# Side-chain preferences at a nanobody interface with a DUF2283 protein

The target was a DUF2283 domain-containing protein from Thermoprotei, and the starting design was a 121-residue nanobody.

Target sequence: MPDPAREYLIGNLDRVRLDYDRATDTLHISFGEPPEEVDEAILTEEDIGYRIKDGRIVSITIYNLLKRLGLEV

Starting design: QVQLQESGGGLVQPGGSLRLSCAASGRTSNINAYSWFRQAPGKEREFVAVAVKSNGEMFYADSVQGRFTVSRDDAKNTVYLQMNSLKPEDTAVYYCAIGQGVSRRRTYDYWGQGTQVTVSS

Residues are numbered sequentially along each chain, not by an antibody scheme. All structures and changes in binding were computed, and none was measured.

The nanobody sat against the target's strands. In CDR2, Phe59 lay across target Ala41, Ile42, Leu43, Gly49, Arg51 and Tyr63, while Val52, Asn55 and Glu57 also met Tyr63. Framework Tyr60 formed backbone-to-backbone hydrogen bonds with target Ala41 and Leu43, and CDR3 reached target Leu43 to Asp47, Tyr63 and Asn64. Each mutant was compared with the template, the best design up to that point.

## Around target Leu43

The first mutant combined V50I and R104A. Val50 had grazed target Leu43, while Arg104 had lain along Leu43, Thr44 and Glu45, hydrogen-bonding to the Leu43 backbone and, through its own backbone, to Asp47. Predicted affinity increased greatly, and both edits entered the template. Ala104 kept the Leu43 packing and the bond to Asp47, Ile50 still only grazed Leu43, and binder Gln65 gained a bond to the target Asp39 backbone. Alanine may have preserved the useful contacts without the cost of ordering a long side chain, though neither edit was tested alone.

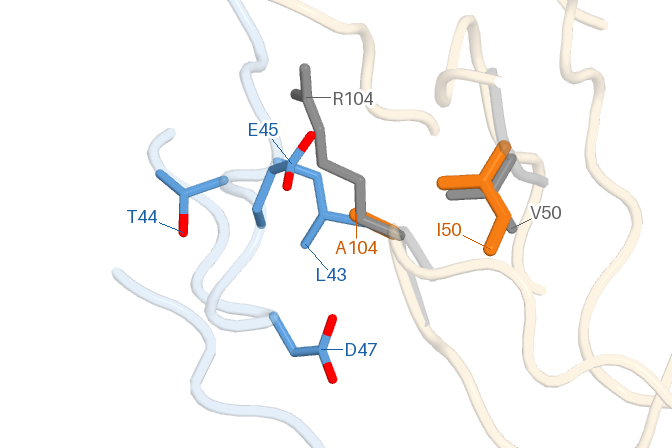
R104A and V50I near target Leu43, Thr44, Glu45 and Asp47, with old side chains gray, new ones orange and target residues blue. These views use one predicted model apiece and draw its polar contacts as dashes; some don't hold up in repeat predictions, and the text doesn't count them.

F59I and S103R replaced the broadly packed Phe59 ring and a serine hydrogen-bonded to target Asp47. Predicted binding was far weaker, and the nanobody could not be placed reliably. Branched isoleucine may have covered the strands poorly, or arginine may have been too large beside Asp47.

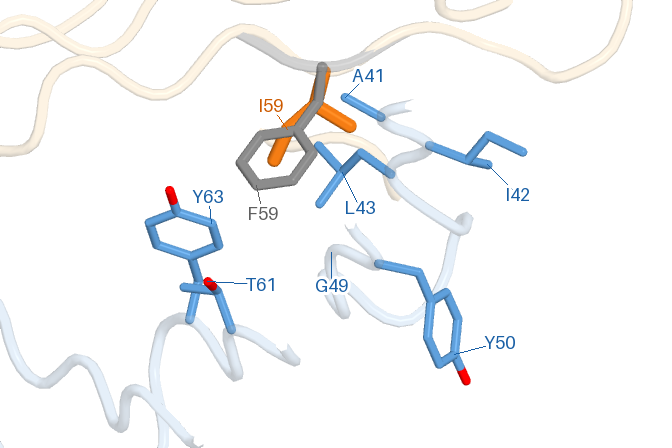
F59I laid onto the earlier pose, near target Ala41, Leu43, Gly49 and Tyr63.

The next mutant paired E57H with F59L, altering the same ring and a glutamate hydrogen-bonded to target Thr61 and Tyr63. It was a far poorer predicted binder, with no dependable binding geometry. Both aliphatic replacements of Phe59 thus suggested a need for a flat ring, although each came with another edit.

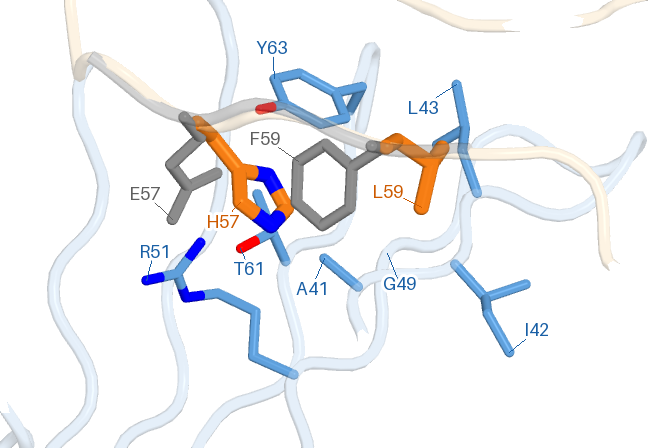
F59L and E57H laid onto the earlier pose, near target Leu43, Arg51, Thr61 and Tyr63.

## The His28 and Tyr63 face and the CDR3 loop

N55D and G101H changed an asparagine that rested on target His28 and bonded to Tyr63, and a glycine without a steady contact. The predicted effect was positive, and both edits were retained. Asp55 kept both interactions and His101 brushed target Asn64 and Lys67, while binder Phe59 lost its contact with Arg51. A carboxylate may accept the tyrosine's hydrogen bond better than an amide, but the histidine could also have contributed.

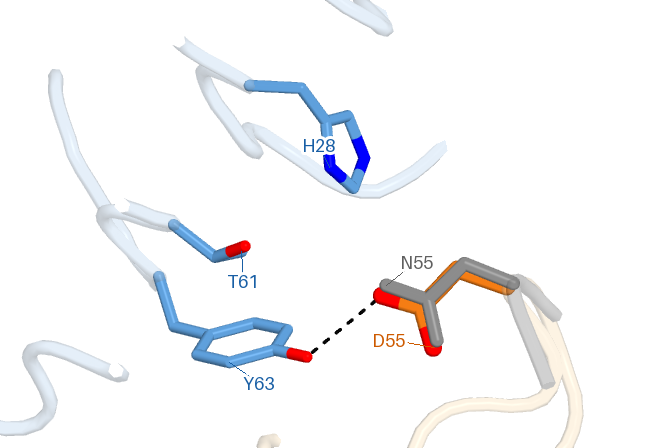
N55D beside target His28, Thr61 and Tyr63.

M58S and A104P followed. Met58 had only skimmed target Ala41, whereas Ala104 touched Leu43 and bonded through its backbone to Asp47. Predicted affinity decreased. Ser58 lightly touched Ala41 and Arg51, and Pro104 nestled against Leu43, Glu45 and Asp47 without the hydrogen bond. Proline has no backbone NH to donate, a likely reason that wider contact did not compensate.

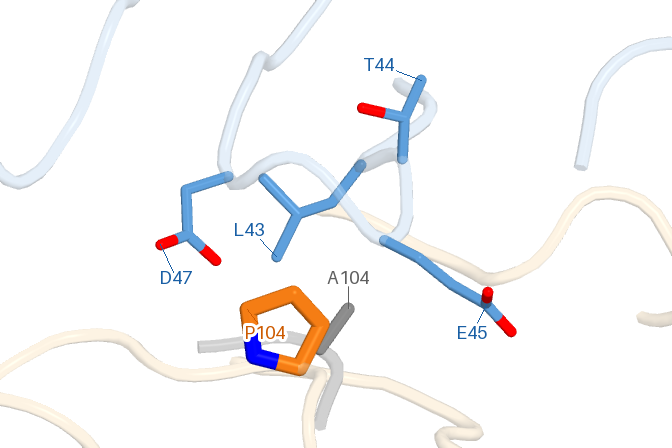
A104P beside target Leu43, Thr44, Glu45 and Asp47.

H101K and V102L altered the histidine near target Asn64 and Lys67 and a valine that pressed on Tyr63 and bonded through its backbone to Asn64. Predicted binding was much weaker, and the modelled complex became uncertain. Lysine may have been repelled by Lys67, or leucine may have crowded Tyr63.

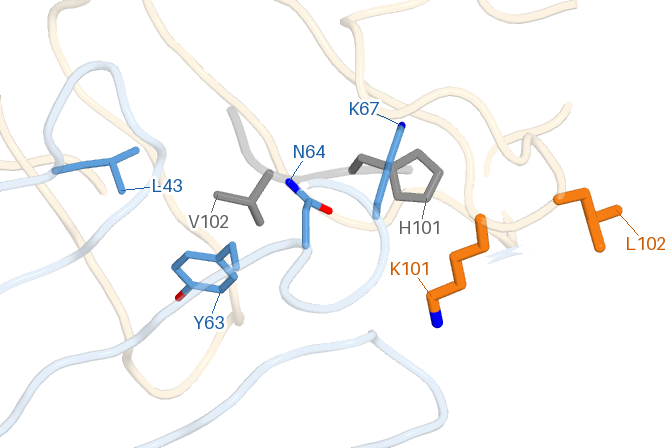
V102L and H101K laid onto the earlier pose, near target Leu43, Tyr63, Asn64 and Lys67.

D55E lengthened the acid contacting target His28 and Tyr63, and F59Y added a hydroxyl to the ring spanning the strands. Together they were expected to hurt severely, and no reliable pose emerged. The extra methylene may have displaced the carboxylate, while the hydroxyl may have suited the largely nonpolar patch poorly.

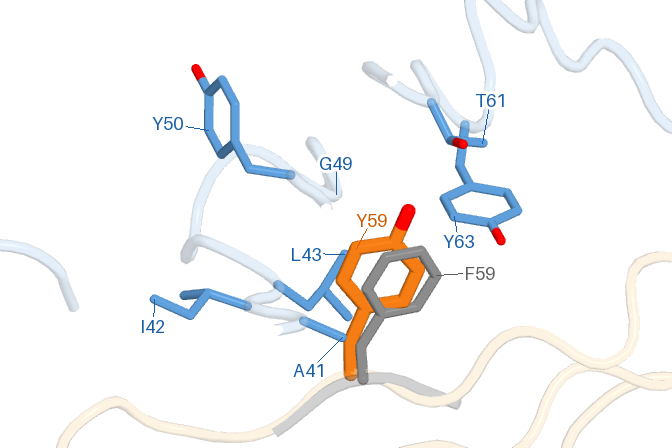
F59Y laid onto the earlier pose, near target Ala41, Leu43, Gly49 and Tyr63.

I50Q and S103T involved two light contacts in this template, Ile50 with target Leu43 and Ser103 with Leu43 and Asp47. The mutant was a poorer predicted binder. Gln50 remained marginal and Thr103 bonded to Asp47, but the backbone bonds from binder Tyr60 to Leu43 and from Ala104 to Asp47 disappeared. A small shift in seating may have cost more than the new bond supplied.

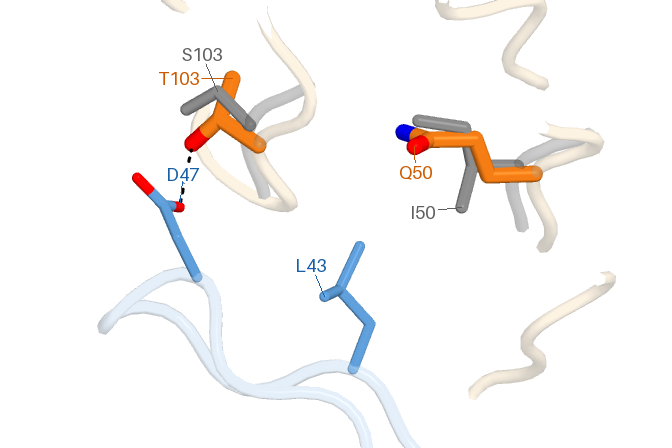
S103T and I50Q beside target Leu43 and Asp47.

S54Y and H101S changed residues at the rim, where Ser54 had brushed target Thr24 and His101 had brushed Asn64 and Lys67. Predicted affinity was essentially unchanged, and the template stood. Tyr54 settled against Thr24, Ser101 kept the faint contacts, and binder Phe59 regained Arg51. Both positions appeared permissive, unless opposing effects cancelled.

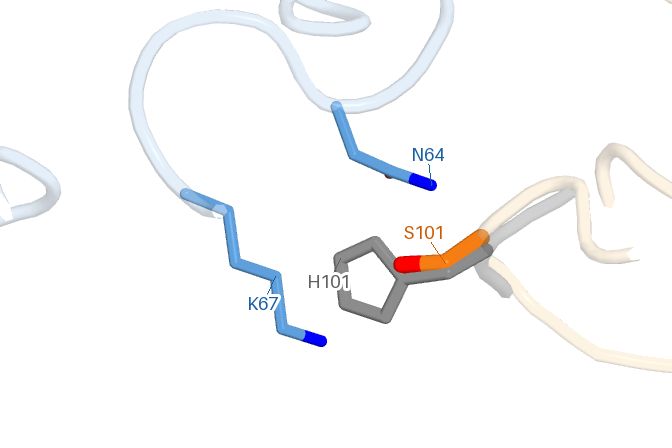
H101S beside target Asn64 and Lys67.

## CDR2 against Arg51, His28 and Tyr63

I50V restored the original valine at the light contact with target Leu43, and E57F replaced a glutamate that now lay against Arg51. Predicted binding was stronger, and this mutant became the template. Phe57 contacted both His28 and Arg51, binder Phe59 met Arg51 again, and Val50 remained peripheral. An aromatic ring can stack with imidazole and guanidinium groups, making E57F the likelier contributor.

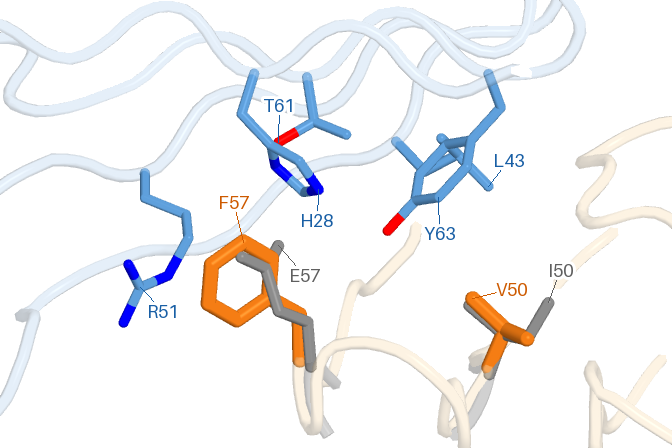
E57F and I50V near target His28, Leu43, Arg51, Thr61 and Tyr63.

V52T and F57E placed polar groups where Val52 had touched target Tyr63 and Phe57 had touched His28 and Arg51. Predicted affinity decreased sharply, with no trustworthy placement of the nanobody. Earlier templates had docked with Glu57, so suspicion fell on the threonine hydroxyl at a hydrophobic contact.

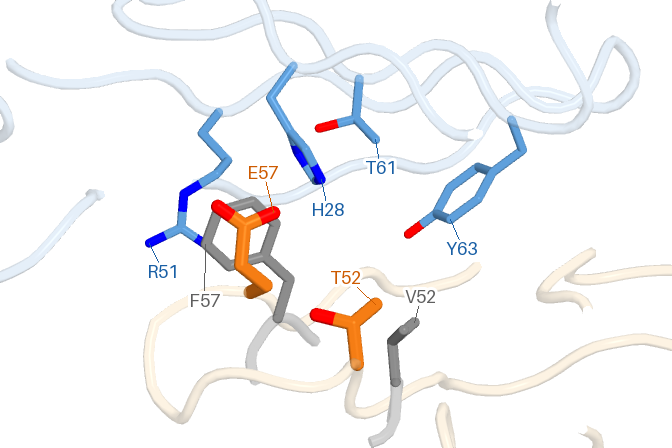
F57E and V52T near target His28, Arg51, Thr61 and Tyr63.

V52F and D55Y enlarged two residues contacting target Tyr63, the valine by packing and the aspartate by a hydrogen bond. The predicted effect was strongly negative. Phe52 reached Thr24 as well as Tyr63, and Tyr55 stayed against His28 but lost the Tyr63 bond. Binder Ser103 also lost its bond to Asp47, suggesting that the added bulk disturbed the fit farther away.

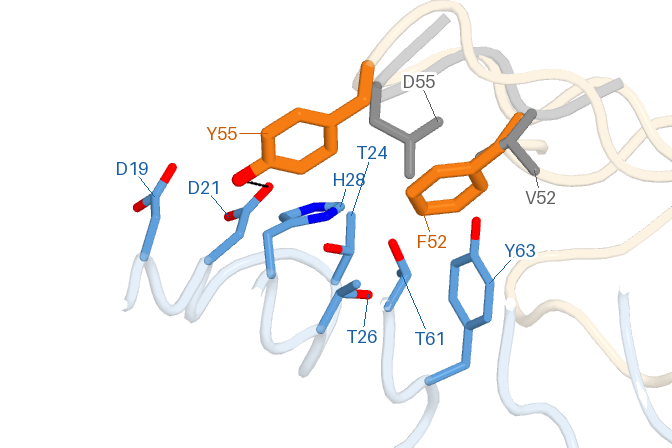
D55Y and V52F near target Thr24, His28, Thr61 and Tyr63.

## The Glu45 to Asp47 turn and the neighbouring strands

S103G and R105K changed the serine bonded to target Asp47 and an arginine bonded to the Glu45 backbone. Predicted binding was about the same, and neither edit was kept. Gly103 made only slight contact with Leu43 and Asp47, while Lys105 formed a salt bridge with Glu45. Binder Arg106 moved against Asn64 and the like-charged Lys67. The serine bond was apparently dispensable or offset by these changes.

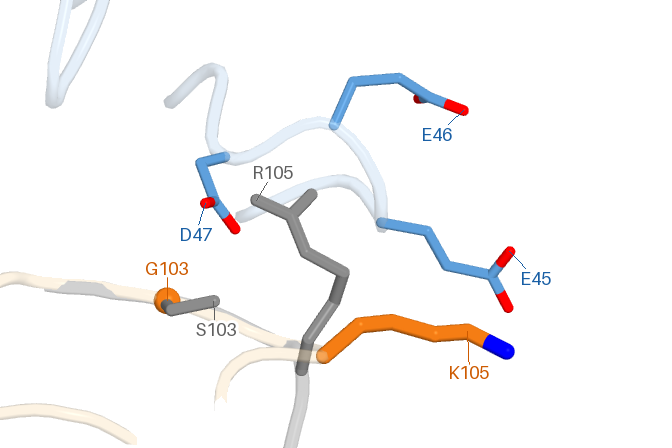
R105K and S103G beside target Glu45, Glu46 and Asp47.

F59Y was then paired with S103K, again altering the central ring and the serine at target Asp47. Predicted affinity decreased. Tyr59 bonded to Tyr63 but lost Arg51, and Lys103 only skimmed Leu43 and Asp47 without forming a salt bridge. The bonds from binder Tyr60 to Leu43 and from Gln65 to Asp39 were lost, so the hydroxyl may have nudged the nanobody off the strand edge.

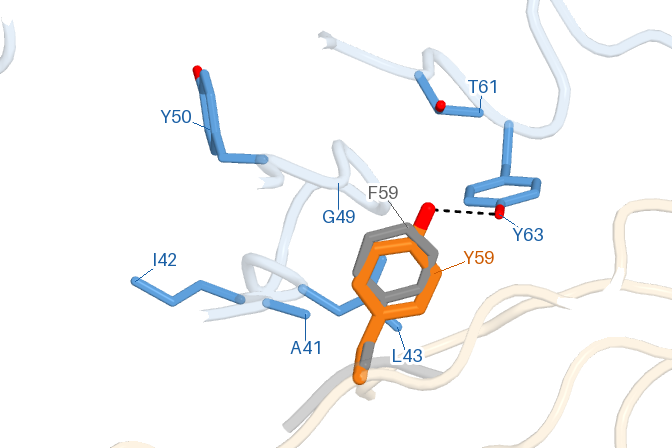
F59Y beside target Ala41, Leu43, Gly49 and Tyr63.

F57N and S103D replaced the ring on target His28 and Arg51 and the serine bonded to Asp47. This mutant was a poorer predicted binder. Asn57 made only glancing contacts, and Asp103 put a negative charge next to Asp47. Lost aromatic packing and charge repulsion probably outweighed new CDR3 contacts with Leu43 and Glu45.

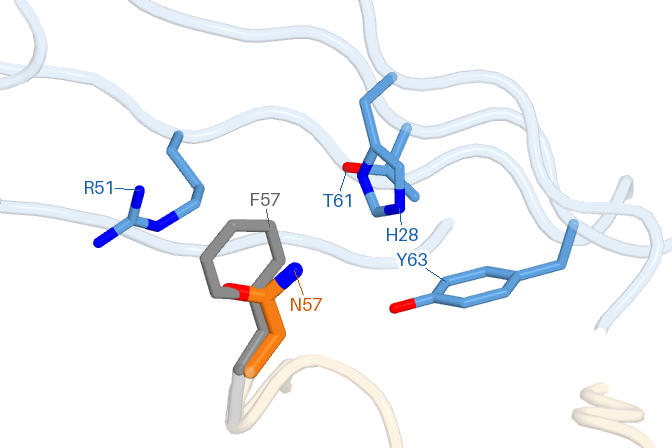
F57N beside target His28, Arg51, Thr61 and Tyr63.

D55W and R105H altered the aspartate at target His28 and Tyr63 and the arginine bonded to the Glu45 backbone. The predicted effect was neutral, leaving the template in place. Trp55 lay against Asp19 and His28, His105 kept the Glu45 bond, and binder Gln100 gained one to the Ala23 backbone. These gains may have balanced the loss of Tyr63 contacts at positions 52 and 55, and bulk at 55 was evidently not always harmful.

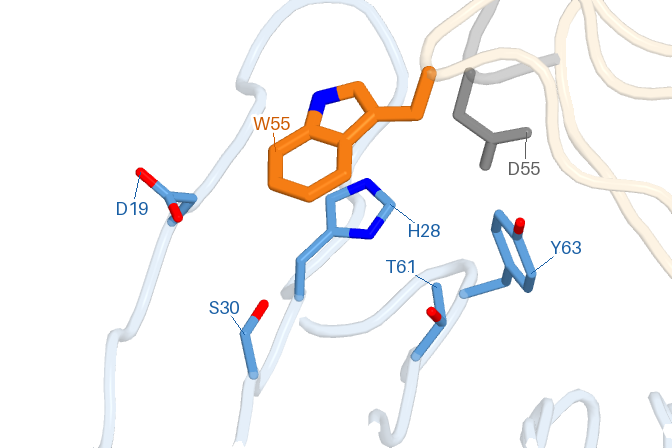
D55W beside target Asp19, His28, Ser30, Thr61 and Tyr63.

D55E and S103R lengthened the side chains hydrogen-bonded to target Tyr63 and Asp47, respectively. Predicted binding was far weaker, and the pose was unresolved. Each edit had appeared in an earlier mutant with the same result, but neither was isolated, and no contacts were available to explain the loss.

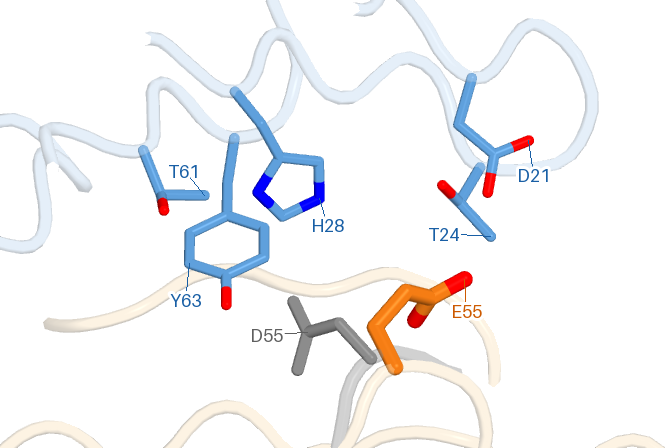
D55E laid onto the earlier pose, near target Thr24, His28, Thr61 and Tyr63.

## The final interface

The best design was the template reached with I50V and E57F. It differed from the start by N55D, E57F, G101H and R104A and was a far better predicted binder. In its confidently modelled interface, binder His101 hydrogen-bonded to target Asn64, and binder Asp62 formed a salt bridge with target Arg6 while lying near the like-charged Glu40.

Final design: QVQLQESGGGLVQPGGSLRLSCAASGRTSNINAYSWFRQAPGKEREFVAVAVKSDGFMFYADSVQGRFTVSRDDAKNTVYLQMNSLKPEDTAVYYCAIGQHVSARRTYDYWGQGTQVTVSS

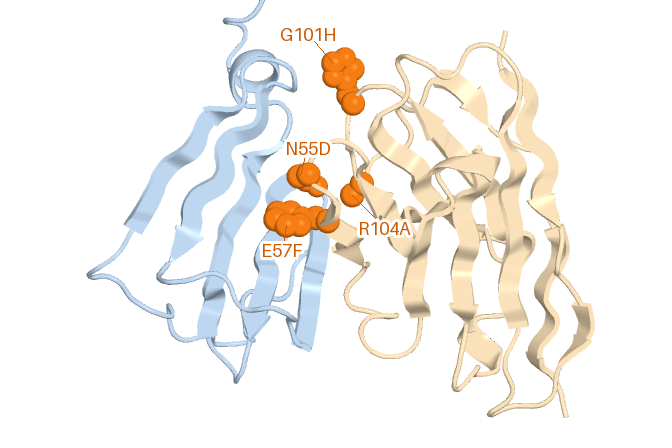
The final complex, with the target pale blue, the binder pale orange and side chains differing from the start as orange spheres.

## What the target favors

With the caveat that edits came in pairs, the predictions favored Phe59 over the target's Ala41 to Leu43 strand, Phe57 against His28 and Arg51, and compact valines at 52 and 102 against Tyr63. They favored aspartate at 55 for bonding to Tyr63, although tryptophan was tolerated. Near Asp47, they favored serine or glycine at 103 and alanine at 104, with its backbone NH available. Binder positions 54, 101 and 105 allowed some variety.

The predictions argued against replacing Phe59, making position 52 polar or bulky, and placing glutamate at 55, larger or charged residues at 103, or proline at 104. Lys101 with Leu102 was also disfavored. Keeping the backbone hydrogen bonds from binder Tyr60 and Ala104 appeared to matter more than adding side-chain contacts.